Client: What does it take to grip a surface where acidic side chains crowd around hydrophobic patches and an exposed strand edge? My target is a DUF6894 domain-containing protein from Bradyrhizobium, and my binder is an antibody Fv.

Target: MPRYFFDLLEGDILAVDEEGLELSSLRAVQAGAAKSLADMARDAVHSFPPATGQHNMAIEVRDVCGPLMQVKFSFEVERLRA

Starting Fv: VH: QVQLQESGPGLVKPSETLSLTCTVSGGSISSRSRTWGWIRQPPGKGLEWIGSIYSSGRTDYNPSLKSRVTISVDTSKNQFSLKMNSMTAADTAVYYCARVRLIRKSYTGNKYSELFDYWGQGTLVTVSS VL: QSALTQPPSVSGAPGQRVAISCTGSSANIGAGDYVHWYQQLPRTAPKLLIYGNKHRHSGVPDRFSGSQSGTSASLVITGLQPEDEADYFCQSYDDSLKAVVFGTGTKVTVL

A model of the two together, with the target as the first chain:
């Protein structure tokens, strides 16, 4: 079955998935990447500095032929009063 | 073919600041996705991670050392550096610089792992009066 | 009270199999943090051998293999050679300490 790799992109960090997972559909691939990002976003919320503007994360999915899709998460806090 | 080379003083007096530099060759220190680290090894003992610096200048430090450690990058010289304040005899060790690779498990939340795929030869730093 | 504990030494004759354990806890290996292995030949810097529990680094002979189960990991050397005489360190990340941690180290002696 096809094997897909789920690399993490967070700011200037690239963490490479060296194992990958065998999945039978692109829907399962997309759902897995989205779930991973949601879990990371939930865990990272308490680590965001107060008053910072933006935090971006993405999962880049690869197969044996190379990059296939990116699933992105963007968190932004805008202070409307000084 | 990336190569790393530590340089700096071999002797430091107690309470003074250690300053070491790692020169990178065979690759650019400012390449995106590149992370660099410092590890030390007291003579005849094990390894201790000091900290890591990312291409953006962001740093992660060993919490046991964080209050006295600073790691920085000089892209114009293709170098990164370690400063460690308030040196004591317990800080006598061989100091290594290393290139960091980051890997992760599929589907595993926010975990990724640092590993050190290229090391400098190490430089002995002795803290003595 | 090291986060990752290894036997101080193991030995074997040429051609034999030796195994090196790396015993961690639920705060590191048991939490799913990867284990990496380094070889340190006498008077040299460590070199990466195994990463991500089981992947051999480029140029590492296939007689070196790694595995992980539960809170522990193992490095196995089959067909032991005289040049394998070195210190071996495991490495992971400890969630409680918030730090990269190395094992206590194992000296492999070839008889």
């Amino acid at each position: 079955m096809p094997r897909y790799f789920f690399d993490l992109l967070e700011g200037d960090i690239l963490a490479v998935d060296e194992e990958g997972l065998e999945l039978s559909s692109l829907r399962a691939v997309q759902a897995g990447a989205a779930k991973s990002l949601a879990d990371m976003a939930r865990d990272a919320v308490h680590s965001f500095p107060p008053a910072t503007g933006q935090h971006n994360m993405a999962i880049e999915v690869r197969d044996v032929c190379g990059p296939l899709m990116q699933v992105k998460f963007s968190f932004e806090v805008e202070r409307l009063r000084a | 073919q990336v190569q790393l080379q530590e340089s700096g003083p071999g002797l430091v007096k107690p309470s003074e600041t250690l300053s070491l530099t790692c020169t990178v060759s065979g690759g650019s220190i400012s390449s995106r996705s590149r992370t660099w680290g410092w590890i030390r090894q007291p003579p005849g003992k094990g390894l201790e991670w000091i900290g890591s610096i990312y291409s953006s200048g962001r740093t992660d430090y060993n919490p046991s050392l964080k209050s006295r450690v600073t790691i920085s990058v000089d892209t114009s010289k293709n170098q990164f550096s370690l400063k460690m304040n308030s040196m004591t005899a317990a800080d006598t060790a061989v100091y290594y610089c290393a290139r960091v690779r980051l890997i992760r498990k599929s589907y595993t939340g926010n975990k990724y792992s640092e590993l050190f795929d290229y090391w400098g030869q190490g430089t002995l730093v002795t803290v003595s009066s | 009270q090291s986060a990752l504990t290894q036997p101080p030494s193991v030995s074997g004759a040429p051609g034999q199999r030796v195994a090196i354990s790396c015993t961690g806890s639920s705060a590191n290996i048991g939490a799913g943090d990867y284990v990496h292995w380094y070889q340190q030949l006498p008077r040299t810097a460590p070199k990466l051998l195994i990463y991500g529990n089981k992947h051999r680094h480029s140029g590492v002979p296939d007689r070196f293999s790694g595995s992980q189960s539960g809170t522990s990991a193992s490095l196995v050397i089959t067909g032991l050679q005289p040049e394998d005489e070195a210190d071996y360190f495991c490495q992971s990340y400890d969630d409680s300490l918030k730090a990269v941690v190395f094992g206590t180290g194992t000296k492999v002696t070839v008889l």

Consultant: It means covering greasy surface while giving buried polar groups partners. All structures and binding effects here are computed, with no experiment behind them. Numbering runs sequentially along each chain, and residues not marked VH or VL are the target's.

Client: VH Ser33 rests against Leu14. What does S33D do?

Consultant: Predicted binding is about the same, so the start remains the running best. Aspartate keeps that contact and adds a backbone hydrogen bond with Asp12, to no evident benefit.

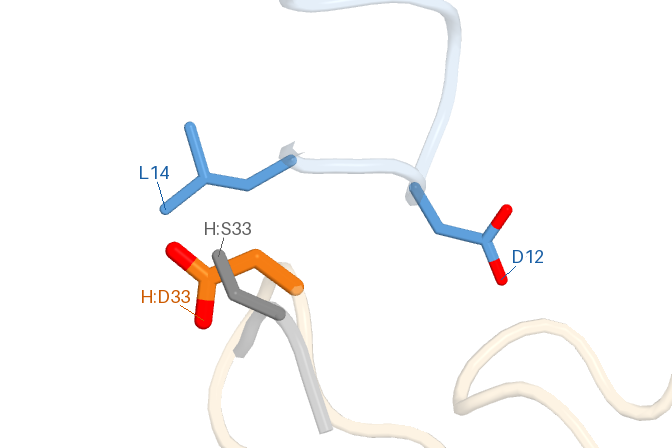
VH S33D beside Asp12 and Leu14, with the old side chain gray, the new orange and target residues blue. These views use one predicted model apiece and draw its polar contacts as dashes; the description keeps to bonds found in a majority of the models.

Client: Take VH I103F, R104L, K105I and S106N together. VH Ile103 touches Glu18, Arg104 hydrogen-bonds to Phe6, Val16 and Ser36, and Lys105 and Ser106 meet Asp17.

Consultant: This design is predicted to bind far worse, with no reliable placement on the target. Losing the well-connected VH Arg104 is a plausible cause, but the mutations cannot be separated.

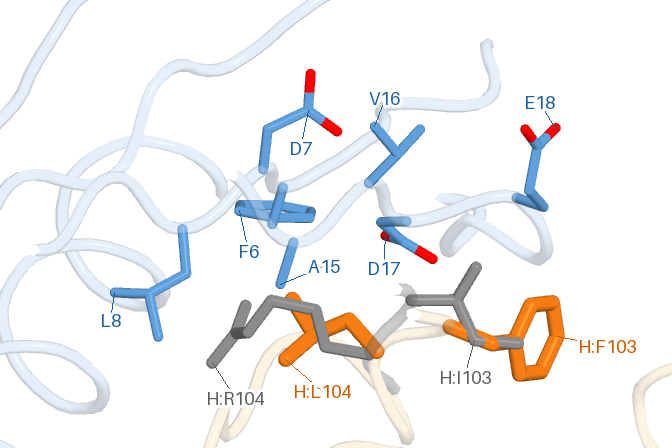
VH R104L and I103F near Phe6 and Val16 to Glu18.

Client: And VH R101S, where the arginine forms a salt bridge with Glu18?

Consultant: The prediction hardly moves, and the start stays. Serine makes no lasting contact, suggesting that the bridge contributes little.

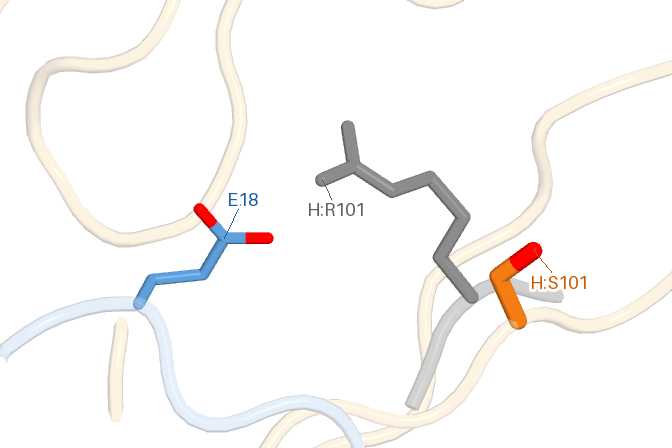
VH R101S near Glu18.

Client: VH Gly109 only grazes Ser36 and Met40. What about G109T?

Consultant: It is predicted to bind better and becomes the running best. Threonine merely brushes Met40 and Asp43, but VH Tyr107 gains a hydrogen bond to Asp17 and VH Arg104 packs against Val16. The benefit may come through the shape of CDR-H3.

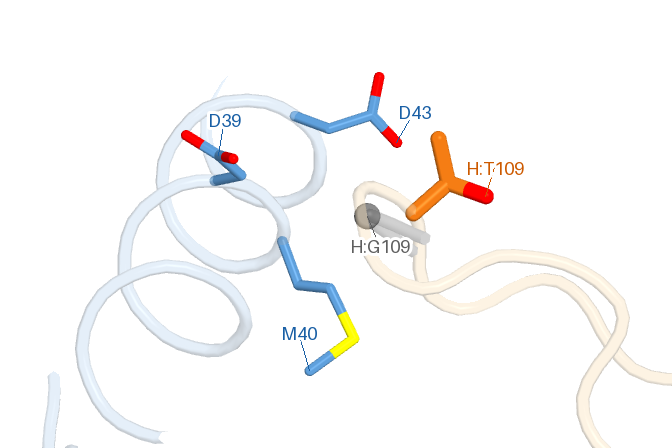
VH G109T beside Asp39, Met40 and Asp43.

Client: VH Leu102 lies on Ala15 and pairs backbones with Val16. How does L102I compare?

Consultant: Worse binding is predicted. Isoleucine keeps those contacts and reaches Ile13, but VH Arg104 loses its bond to Ser36 and VH Tyr107 leaves Asp17. Branching nearer the backbone may shift the loop.

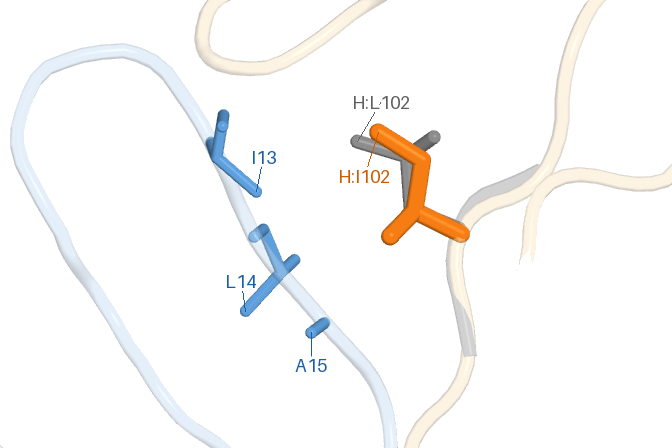
VH L102I beside Ile13, Leu14 and Ala15.

Client: What if VH Thr109, skimming Met40 and Asp43, undergoes T109S?

Consultant: That design is predicted to bind far worse. Serine grazes Leu8 and Met40, while VH Tyr107 loses its bonds to Asp17 and the Gly20 backbone. Threonine's methyl may help position the loop.

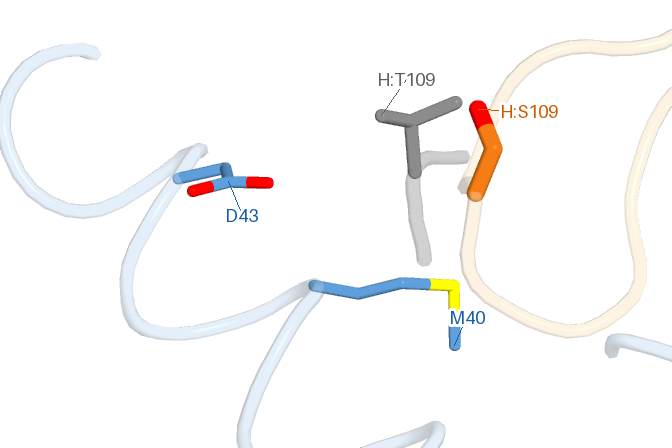
VH T109S near Met40 and Asp43.

Client: How about VH I103T, where isoleucine leans on Glu18?

Consultant: Predicted binding is much worse. Threonine still touches Glu18, but VH Tyr107 leaves Asp17 and VH Arg104 stops packing against Val16. Hydrophobic bulk here probably supports the neighbors.

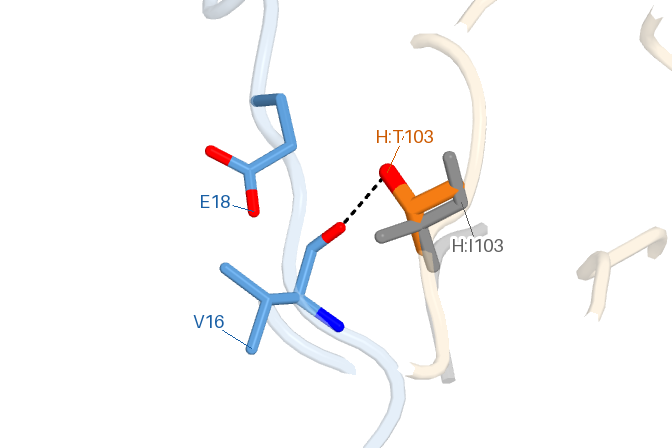
VH I103T beside Val16 and Glu18.

Client: Consider VH R104K and N110T with VL Y34R and Y51G. VH Arg104 spans Phe6 to Ser36, VH Asn110 bonds to Glu10, VL Tyr34 brushes Glu19, and VL Tyr51 bonds to Glu18.

Consultant: Together they are predicted to bind far worse. VL Arg34 gains a salt bridge with Glu19, but the bonds to Glu10 and Glu18 vanish. Lysine holds Phe6 and Val16 yet misses Ser36, perhaps for lack of arginine's broad guanidinium. No mutation can be blamed alone.

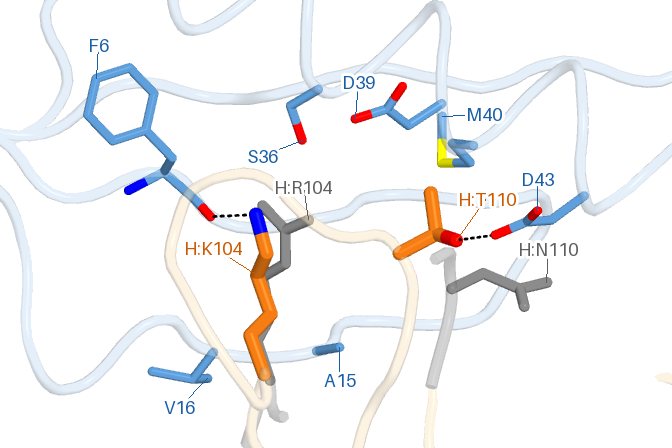
VH R104K and N110T among Phe6, Val16, Ser36 and Met40.

Client: What does T109R make of VH Thr109's light contact with Met40 and Asp43?

Consultant: Predicted binding is essentially level, so threonine stays. Arginine packs against Asp39 and forms a salt bridge with Asp43, but approaches the like-charged Arg42, and VH Tyr107 leaves Asp17. Gains and losses seem to cancel.

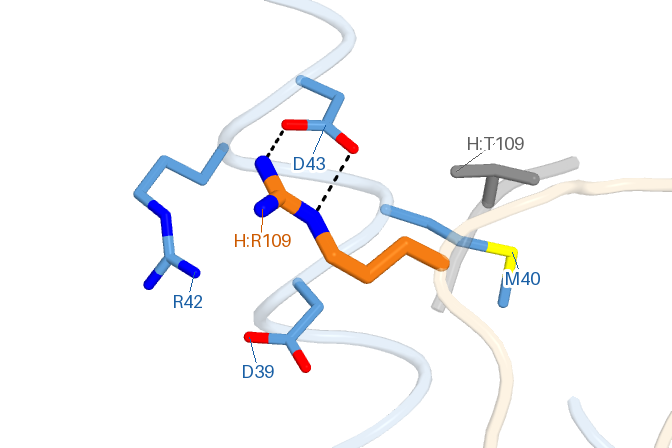
VH T109R near Asp39, Arg42 and Asp43.

Client: VH Ser56 hydrogen-bonds to Asp12. And with S56T?

Consultant: The design is predicted to bind worse. Threonine keeps that bond and adds another through the backbone, while VH Arg104 slips off Asp7. These contacts offer no clear explanation.

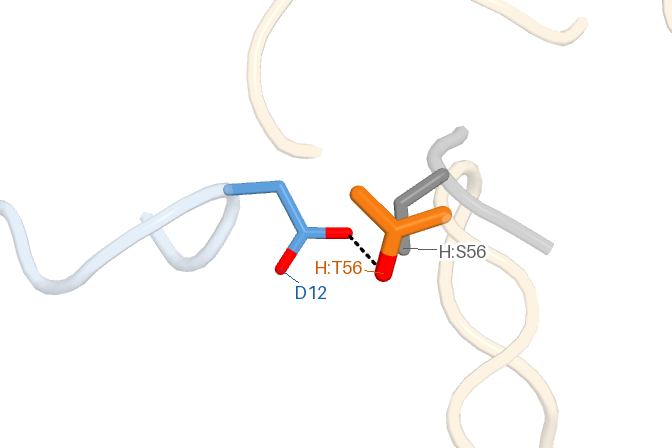
VH S56T beside Asp12.

Client: Suppose VH L102Y, R104V and T109S join VL D95S. VH Leu102 and Arg104 line Ala15 and Val16, VH Thr109 skims Met40, and VL Asp95 has no steady partner.

Consultant: Far worse binding is predicted, and no dependable arrangement emerges. T109S is already unfavorable alone, and valine cannot supply arginine's side-chain hydrogen bonds, which may compound the damage.

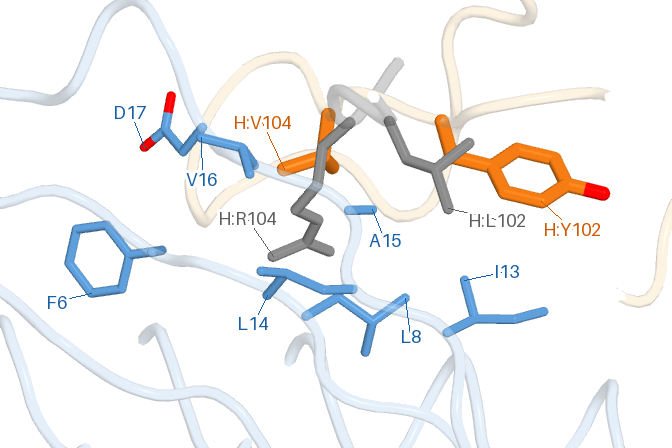
VH R104V and L102Y near Phe6, Leu8 and Ile13 to Asp17.

Client: What about T109V, given VH Thr109's faint touch on Met40 and Asp43?

Consultant: It is predicted to bind worse. Valine finds no stable contact, and VH Tyr107 loses its Asp17 bond. Since valine mimics threonine's shape, the hydroxyl apparently matters too.

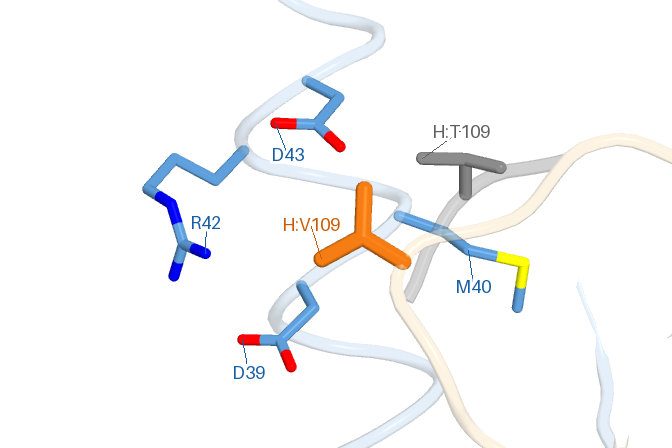
VH T109V near Met40 and Asp43.

Client: Now combine VH S56N, I103L, N110H and L115F. VH Ser56 bonds to Asp12, Ile103 touches Glu18, Asn110 bonds to Glu10, and Leu115 has no regular contact.

Consultant: This combination is predicted to bind better and takes over as the running best. VH His110 bonds to both Glu10 and Asp43 while packing against Met40 and Ala44, and VH Leu103 additionally reaches Val16. VH Asn56 gives up Asp12, and VH Phe115 stays clear. Histidine's polar ring plausibly suits that mixed patch, though the credit belongs to the set.

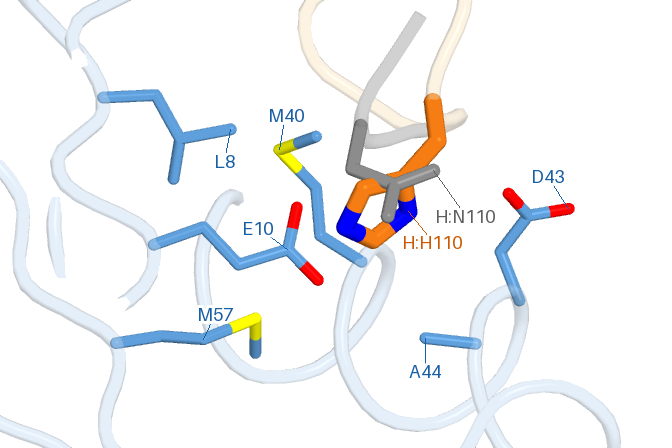
VH N110H among Glu10, Met40, Asp43 and Ala44.

Client: What of VH R32I and Y107D with VL Y34F and Y51S? VH Arg32 meets Leu9 and Glu60, VH Tyr107 covers Phe6, Asp17 and Leu21, and the VL tyrosines touch Glu19 and Glu18.

Consultant: The design is predicted to bind far worse, and its docking is uncertain. Replacing an aromatic ring with a negative charge beside Asp17 looks costly, as does losing the Glu60 salt bridge, but neither is isolated.

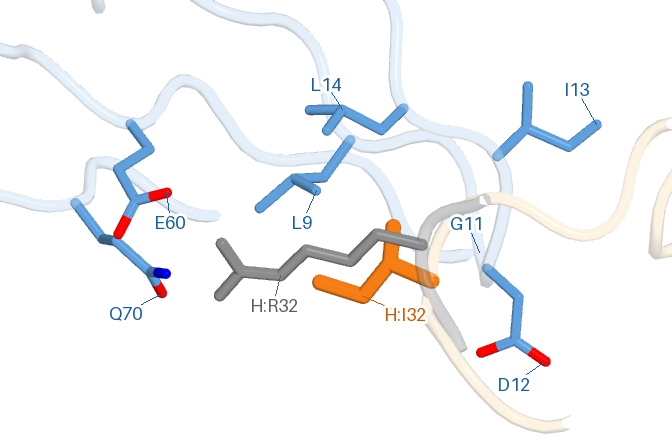
VH R32I laid onto the earlier design's pose, near Leu9, Leu14 and Glu60.

Client: VH Arg34 barely reaches Asp12. What happens with R34G?

Consultant: Better binding is predicted, making this the running best. Glycine also just grazes Asp12, so the direct contact does not explain the gain.

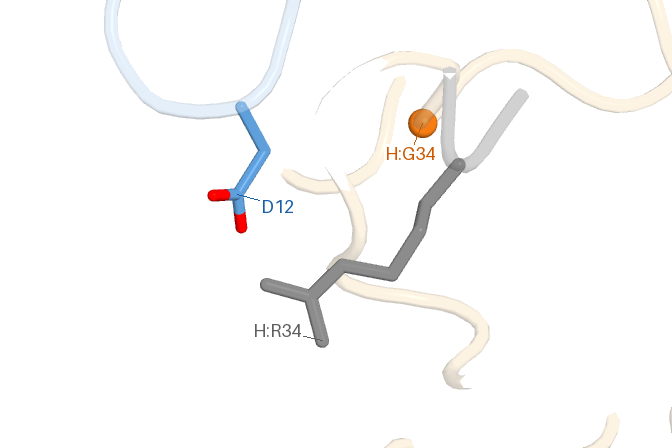
VH R34G near Asp12.

Client: Which design is best overall?

Consultant: That one, carrying VH R34G, S56N, I103L, G109T, N110H and L115F. It is predicted to bind far better than the start, with a confidently modeled interface.

Final Fv: VH: QVQLQESGPGLVKPSETLSLTCTVSGGSISSRSGTWGWIRQPPGKGLEWIGSIYSNGRTDYNPSLKSRVTISVDTSKNQFSLKMNSMTAADTAVYYCARVRLLRKSYTTHKYSEFFDYWGQGTLVTVSS VL: QSALTQPPSVSGAPGQRVAISCTGSSANIGAGDYVHWYQQLPRTAPKLLIYGNKHRHSGVPDRFSGSQSGTSASLVITGLQPEDEADYFCQSYDDSLKAVVFGTGTKVTVL

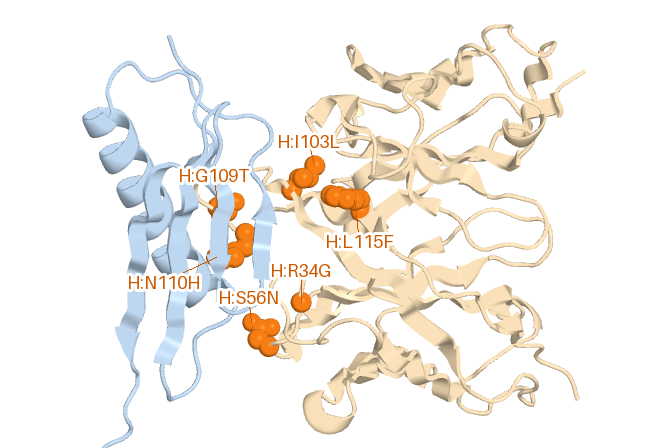
The final complex, target pale blue and binder pale orange, with changed side chains as orange spheres.

Client: So what does this target want?

Consultant: The predictions favor a CDR-H3 that pairs backbones with Val16 through VH Leu102 and Arg104, with the arginine also reaching Phe6 and Ser36. They favor a hydrophobic residue at VH 103, tyrosine at VH 107 across Phe6, Asp17 and Leu21, and threonine at VH 109, where arginine is tolerated. The best design also has histidine at VH 110 between Glu10 and Asp43, and glycine at VH 34.

Avoid isoleucine at VH 102, threonine at VH 56 or 103, and serine or valine at VH 109. Be wary of replacing VH Arg104 or Tyr107, although the evidence comes only from combined mutations. Despite the acidic surface, an extra salt bridge does not by itself promise better predicted binding.